User: The target is a Flavobacterium sensor histidine kinase, possibly just one domain of it: NSRKIAHGLLPPVLDKFGLHAGVEELCLEFNSSKLMSVNYENHVSFDILDNDRHLHVFRILQELMNNSLRHGKATVISILFENDKDGKICYYSDNGIGFDLTKYKNQKGLGMKNIESRVAFLKGTIAMNSSINNGISVVFNF

The starting design is a 66-residue minibinder: MSELRKRVLETFKEFFEKGDPENILVIGSDGNPEPEYPESYLSAFKEFLEENLKEDEEEEKKKKKQ

Backbone model:
Amino acid sequence: NSRKIAHGLLPPVLDKFGLHAGVEELCLEFNSSKLMSVNYENHVSFDILDNDRHLHVFRILQELMNNSLRHGKATVISILFENDKDGKICYYSDNGIGFDLTKYKNQKGLGMKNIESRVAFLKGTIAMNSSINNGISVVFNF
Amino acid sequence: MSELRKRVLETFKEFFEKGDPENILVIGSDGNPEPEYPESYLSAFKEFLEENLKEDEEEEKKKKKQ
């Protein structure tokens, strides 16, 4: 039977080996394009029992990385997971063309509504900094 | 400290120290925009930055004395 469990959208590596392994695979996928370099470092221990929450982190990164490649013309992406006093934190940056956040605040394109919904599910906060020709810098906790 | 951590620290140091509020968007846990980033982000980041820069300085001094 080819029917899957509802929400069987977990990447297999994430499902079996947790968020760190899932993000490593995601980074390798983007690196294989030869159009950019994704640098990833993790200092957090992710509990595999929390994979339903970790899927949201994975999807946030996937959307951010797609934006960097398709819209930002970025050649470098940096991703860092760190522990924070209140939980876990992700730092994301790219060296792309960036965008004008004042215009973006009025029209939430580039998958931002999806990112905002996922951060809200995680009960976190997301902060973004960007301007034309200055790339994008994003930090969110979860 | 790794080179990635250095780049992240430098990138976000400028974000937090020199960022133009008009170029910053903060979305809170309720999904609504907030006017400023949380003070806890700044405090935690300053501690992170200071510890990693101090470690690099000690490593550089050891290399120079060898």

How does it sit?

Reply: All structures and binding effects here are computed, with no experimental measurement behind them. The binder's first helix lays L4, V8, F12 and F15 across the target's strands, while its R5 forms a salt bridge with target E82. Binder L25 and I27 lie in a strand that pairs, backbone to backbone, with target M128 and I126. The second helix rests Y41 against target T125 and F45 against target Y91.

User: What does E3D/L4F/S29P/F48Y do?

Reply: Predicted binding is improved, and this variant becomes the baseline. In the first helix, F4 keeps target N39, E41 and S78 and exchanges Y40 for I79. Loop residue P29 lies against target K123 and G124, without serine's backbone hydrogen bond. Binder Y48 loses phenylalanine's contact with target E82, and position 3 has no steady partner either way. A broader hydrophobic side chain or a stiffer loop may help, but no mutation is isolated.

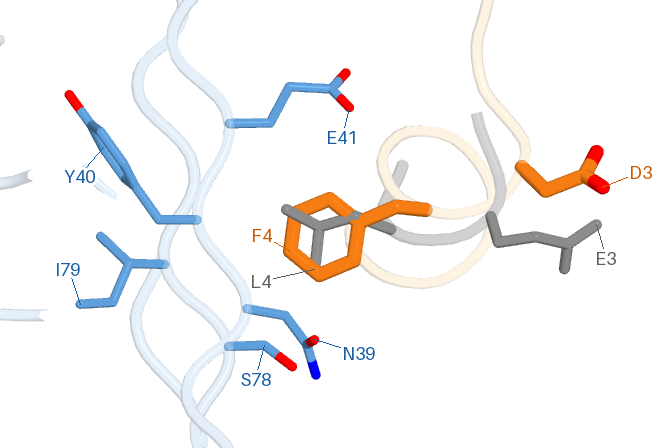
L4F and E3D near target N39, E41, S78 and I79, with old side chains gray, new ones orange and target residues blue. Only one of the repeated predictions is pictured each time, with dashes for its possible hydrogen bonds; the text goes by what most predictions agree on, which may be fewer bonds.

User: And R5L/E34F?

Reply: It comes out far behind in the prediction, and the binder cannot be placed reliably. Binder R5 lies against target H43 and L80 and pairs with E82, whereas loop residue E34 only grazes target T125. Leucine cannot form the salt bridge, a plausible cause, though E34F may contribute.

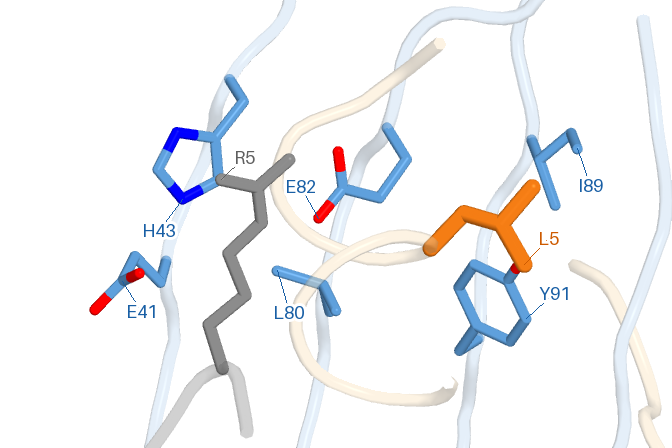
R5L laid onto the baseline pose, near target H43, L80 and E82.

User: How does F16Y/E22L fare?

Reply: The pair is expected to reduce affinity sharply. In the first helix, F16 contacts target V139, but Y16 has no steady partner. Loop position 22 goes from brushing target T102 to brushing N129. The binder shifts, and its F4 leaves target N39 and E41. Tyrosine's hydroxyl may suit the hydrophobic contact poorly, but either mutation could be responsible.

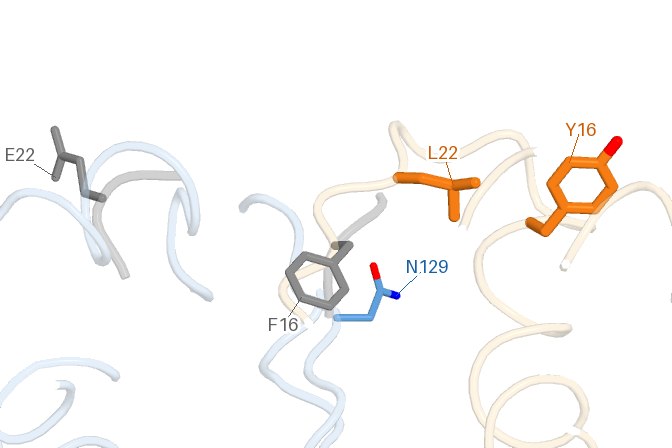
F16Y/E22L near target N129, with the old binder laid onto the new pose.

User: What about L49V?

Reply: Predicted binding is essentially unchanged, so the baseline stays. Neither side chain at this second-helix position steadily contacts the target, which may explain why shortening it matters little.

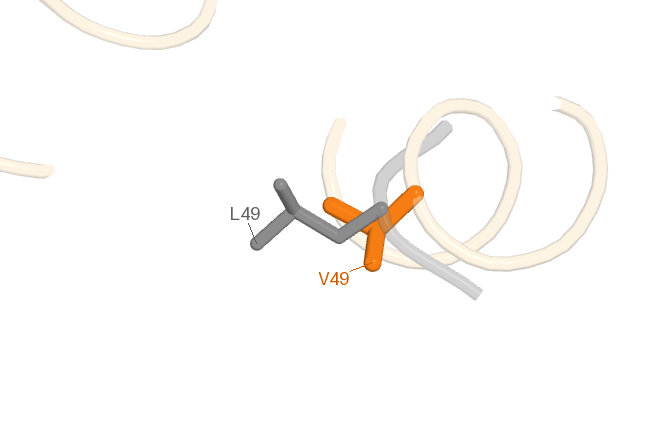
L49V, with no target residue close enough to draw.

User: What happens with F4D/L25K?

Reply: It is predicted to be severely damaging, and no dependable pose emerges. Aspartate replaces the ring lying on target N39, E41, S78 and I79, and might repel E41. Lysine replaces a leucine nestled against target Y104, K105 and M128, and might repel K105. Their effects cannot be separated.

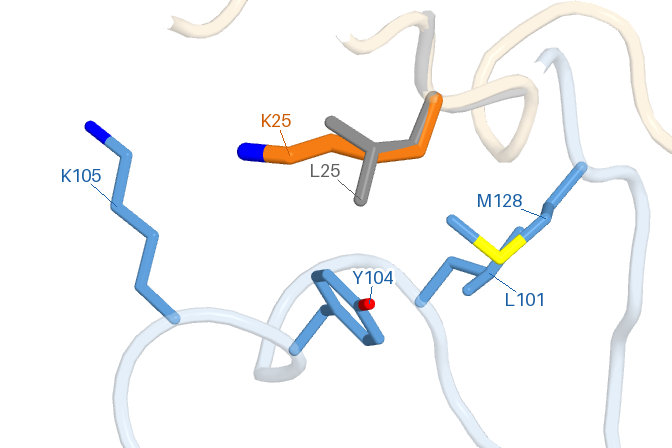
L25K with target L101, Y104, K105 and M128.

User: And E22D?

Reply: It is predicted to be tolerated, without gain, and is not kept. The shorter acid skims target L101 and K105 as well as T102, while binder A44 loses contact with target E82. Keeping the charge at such a peripheral position probably disturbs little.

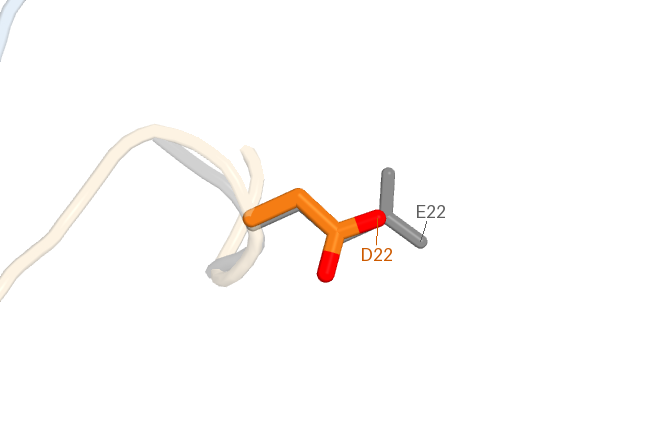
E22D, with no target residue within drawing range.

User: What does S40R do?

Reply: It comes out about level with the baseline, which stays. On the second helix, serine's contact with target D84 becomes a salt bridge. Other contacts disappear, including binder F15 with target M128 and binder Y41 with target Y91, possibly offsetting the new charge pair.

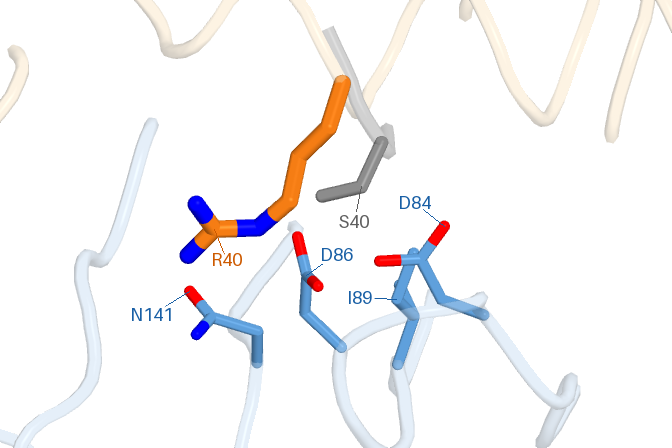
S40R with target D84, D86, I89 and N141.

User: How about S43D?

Reply: Expected affinity hardly moves, and serine is retained. This second-helix position loses its hydrogen bond to target D84, while binder I24 gains a backbone hydrogen bond to target K105. The serine's bond appears dispensable.

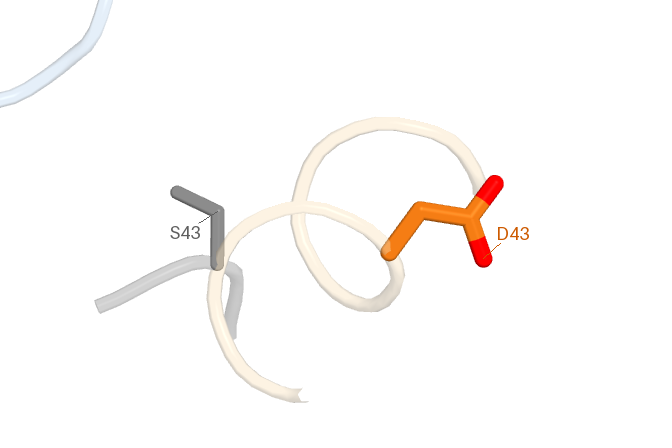
S43D, with the old binder laid onto the new pose and no target residue drawn.

User: And L25I?

Reply: Predicted binding is about the same, so leucine stays. Isoleucine preserves the backbone bond to target M128 and the contacts with K105 and M128, trading Y104 for L101. Either hydrophobic shape seems to serve.

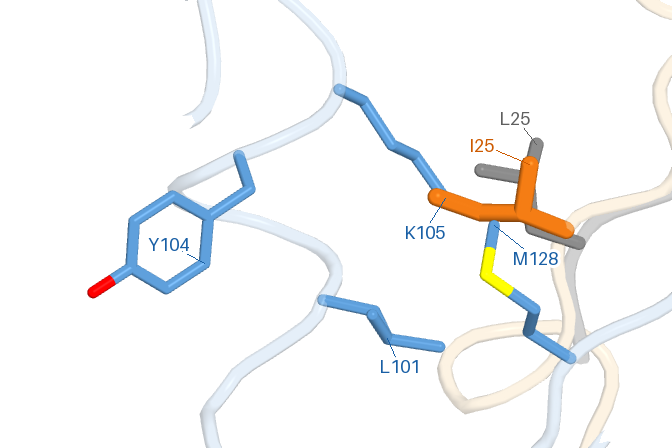
L25I among target L101, Y104, K105 and M128.

User: What comes of V26I/Y48A?

Reply: This variant is expected to enhance affinity and becomes the baseline. In the strand, I26 rests on target A127 as valine does. In the second helix, A48 meets target D84, where tyrosine has no steady partner. Binder F45 gains target T125, V139 and F140, although some contacts lapse, such as binder P38 with target T125. The smaller alanine may let the helix settle differently, but the bulkier isoleucine could also matter.

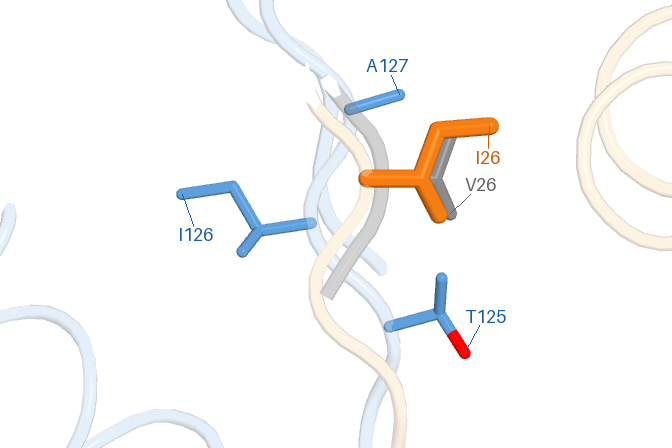
V26I beside target T125, I126 and A127.

User: What about L25N/N52H?

Reply: Predicted binding is reduced. Binder N25 keeps the backbone bond to target M128 and the contact with Y104 but loses K105, and nearby binder N23 releases target S130 and S131. In the second helix, H52 retains a hydrogen bond to target N83 and adds contacts with E82 and Y91. The cost of a polar residue at position 25 may outweigh those additions, though neither mutation is tested alone.

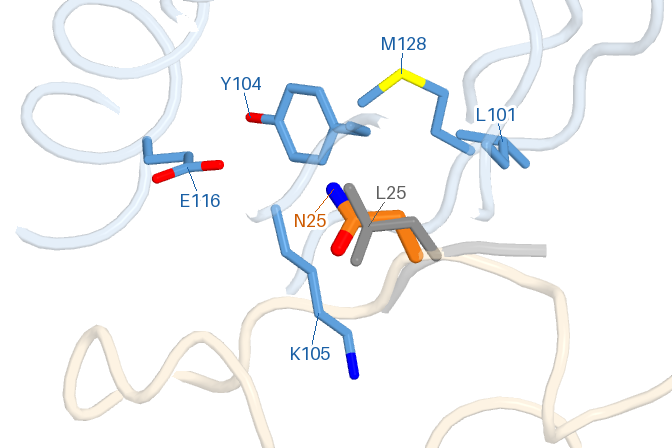
L25N with target Y104, K105 and M128.

User: How does R5N/E34S do?

Reply: It falls far behind the baseline in the prediction. Binder N5 still reaches target H43 and L80, but offers E82 a hydrogen bond in place of a salt bridge. Binder F12 also loses target S93. Position 34 has no steady contact before or after, so the lost positive charge is the likelier cause, although both variants lacking R5 also alter E34.

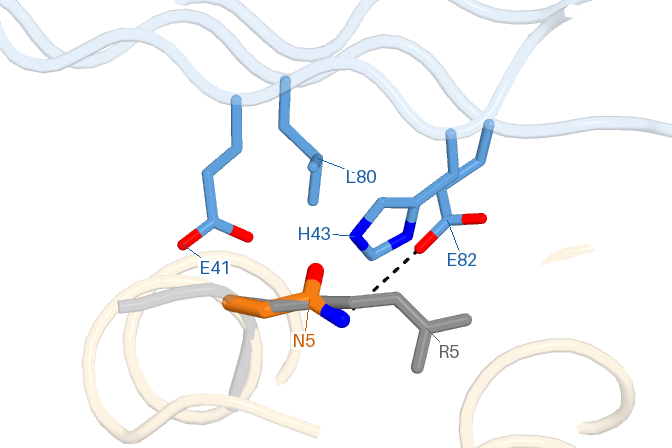
R5N near target E41, H43, L80 and E82.

User: And G28K?

Reply: It is predicted to be damaging. Glycine and lysine both merely brush target G124 and T125, so the contacts do not explain the result. Glycine may permit a loop conformation that other residues resist.

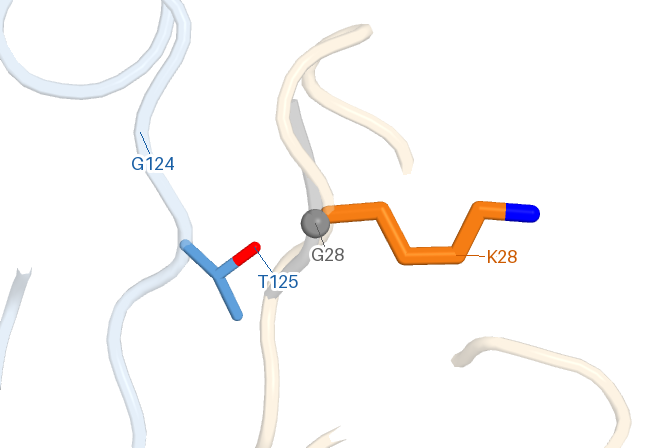
G28K beside target G124 and T125.

User: What does L9M do?

Reply: It comes out ahead in the prediction and is carried forward. This first-helix side chain moves from target L80 and Y91 to E82. Flexible, unbranched methionine may fit better along the glutamate's carbon chain. The gain belongs to this mutation, though the contacts alone do not establish why.

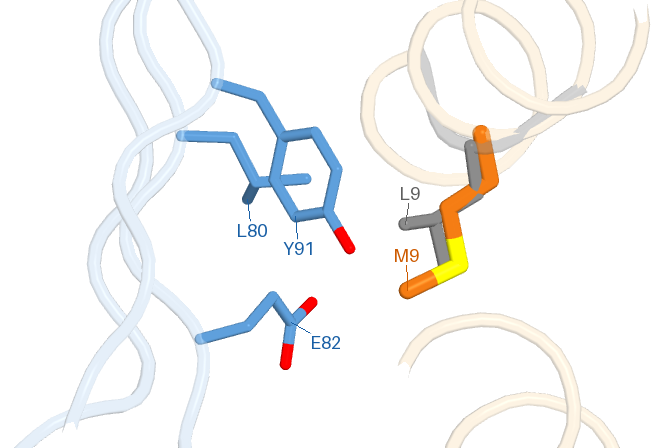
L9M with target L80, E82 and Y91.

User: What happens with I24L/G28M?

Reply: Predicted binding is greatly reduced. Strand position 24 trades its contact with target N129 for a backbone hydrogen bond to K105, while position 28 still only grazes target G124 and T125. Binder Y41 and F45 lose target T125 and A127, respectively. As with G28K, removing glycine may strain the loop, but I24L could share the blame.

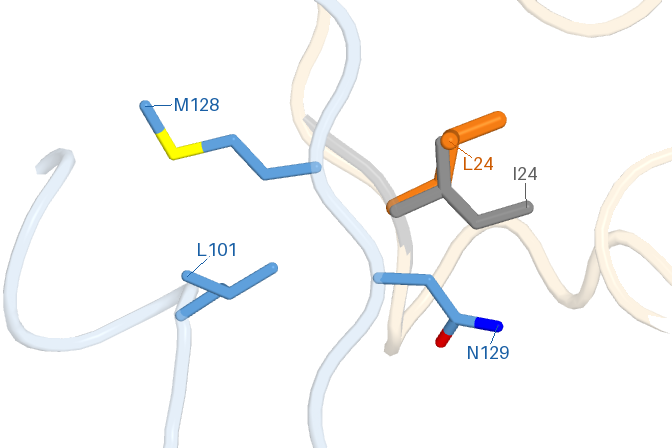
I24L near target L101, M128 and N129.

User: And F4N/P29W?

Reply: A large drop in affinity is expected. Binder N4 scarcely reaches target N39, E41 and S78 and loses I79. Binder W29 stays against target K123 and restores the backbone bond to G124. The result fits a need for hydrophobic bulk at position 4, although tryptophan may also burden the loop.

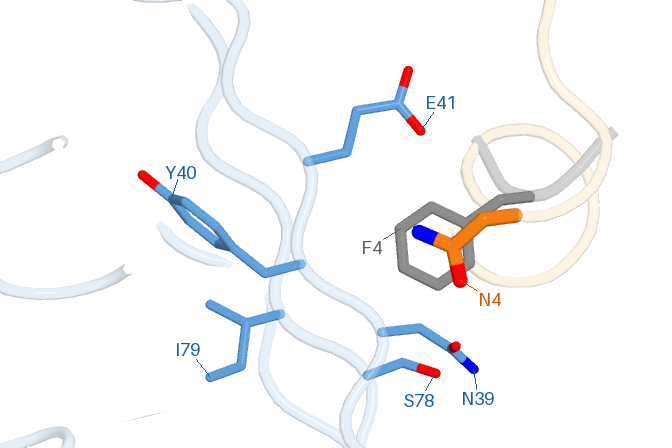
F4N with target N39, E41, S78 and I79.

User: Which design is best overall?

Reply: The one carrying E3D/L4F/L9M/V26I/S29P/F48A, which is far ahead of the start in the prediction and has a confidently modelled interface: MSDFRKRVMETFKEFFEKGDPENILIIGPDGNPEPEYPESYLSAFKEALEENLKEDEEEEKKKKKQ

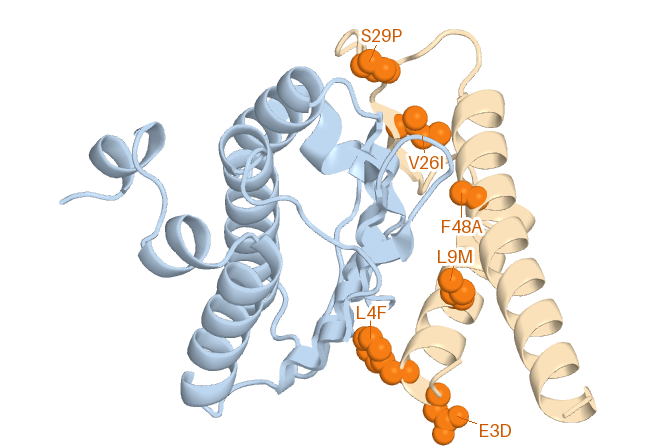
The final complex, with the target pale blue, the binder pale orange and side chains differing from the start as orange spheres.

User: What does this target want from a binder?

Reply: The predictions favor a hydrophobic face spread over the target's strands. On the binder, that means a large nonpolar residue such as F4, along with V8, methionine at 9, and aromatic F12, F15, F16 and F45, though V8, F12, F15 and F45 are supported by contacts alone. Arginine at binder position 5 appears valuable for pairing with target E82.

They also favor a hydrophobic binder strand bonded to the backbone of target I126 and M128, with leucine or isoleucine at 25, followed by glycine at 28. Binder I26, P29 and A48 belong to improved combinations, without individual proof.

The predictions argue against replacing G28 and, from combined mutations only, against removing R5, putting tyrosine at 16, or placing polar or charged residues at 4 and 25. Adding a salt bridge to target D84 brings no clear predicted benefit.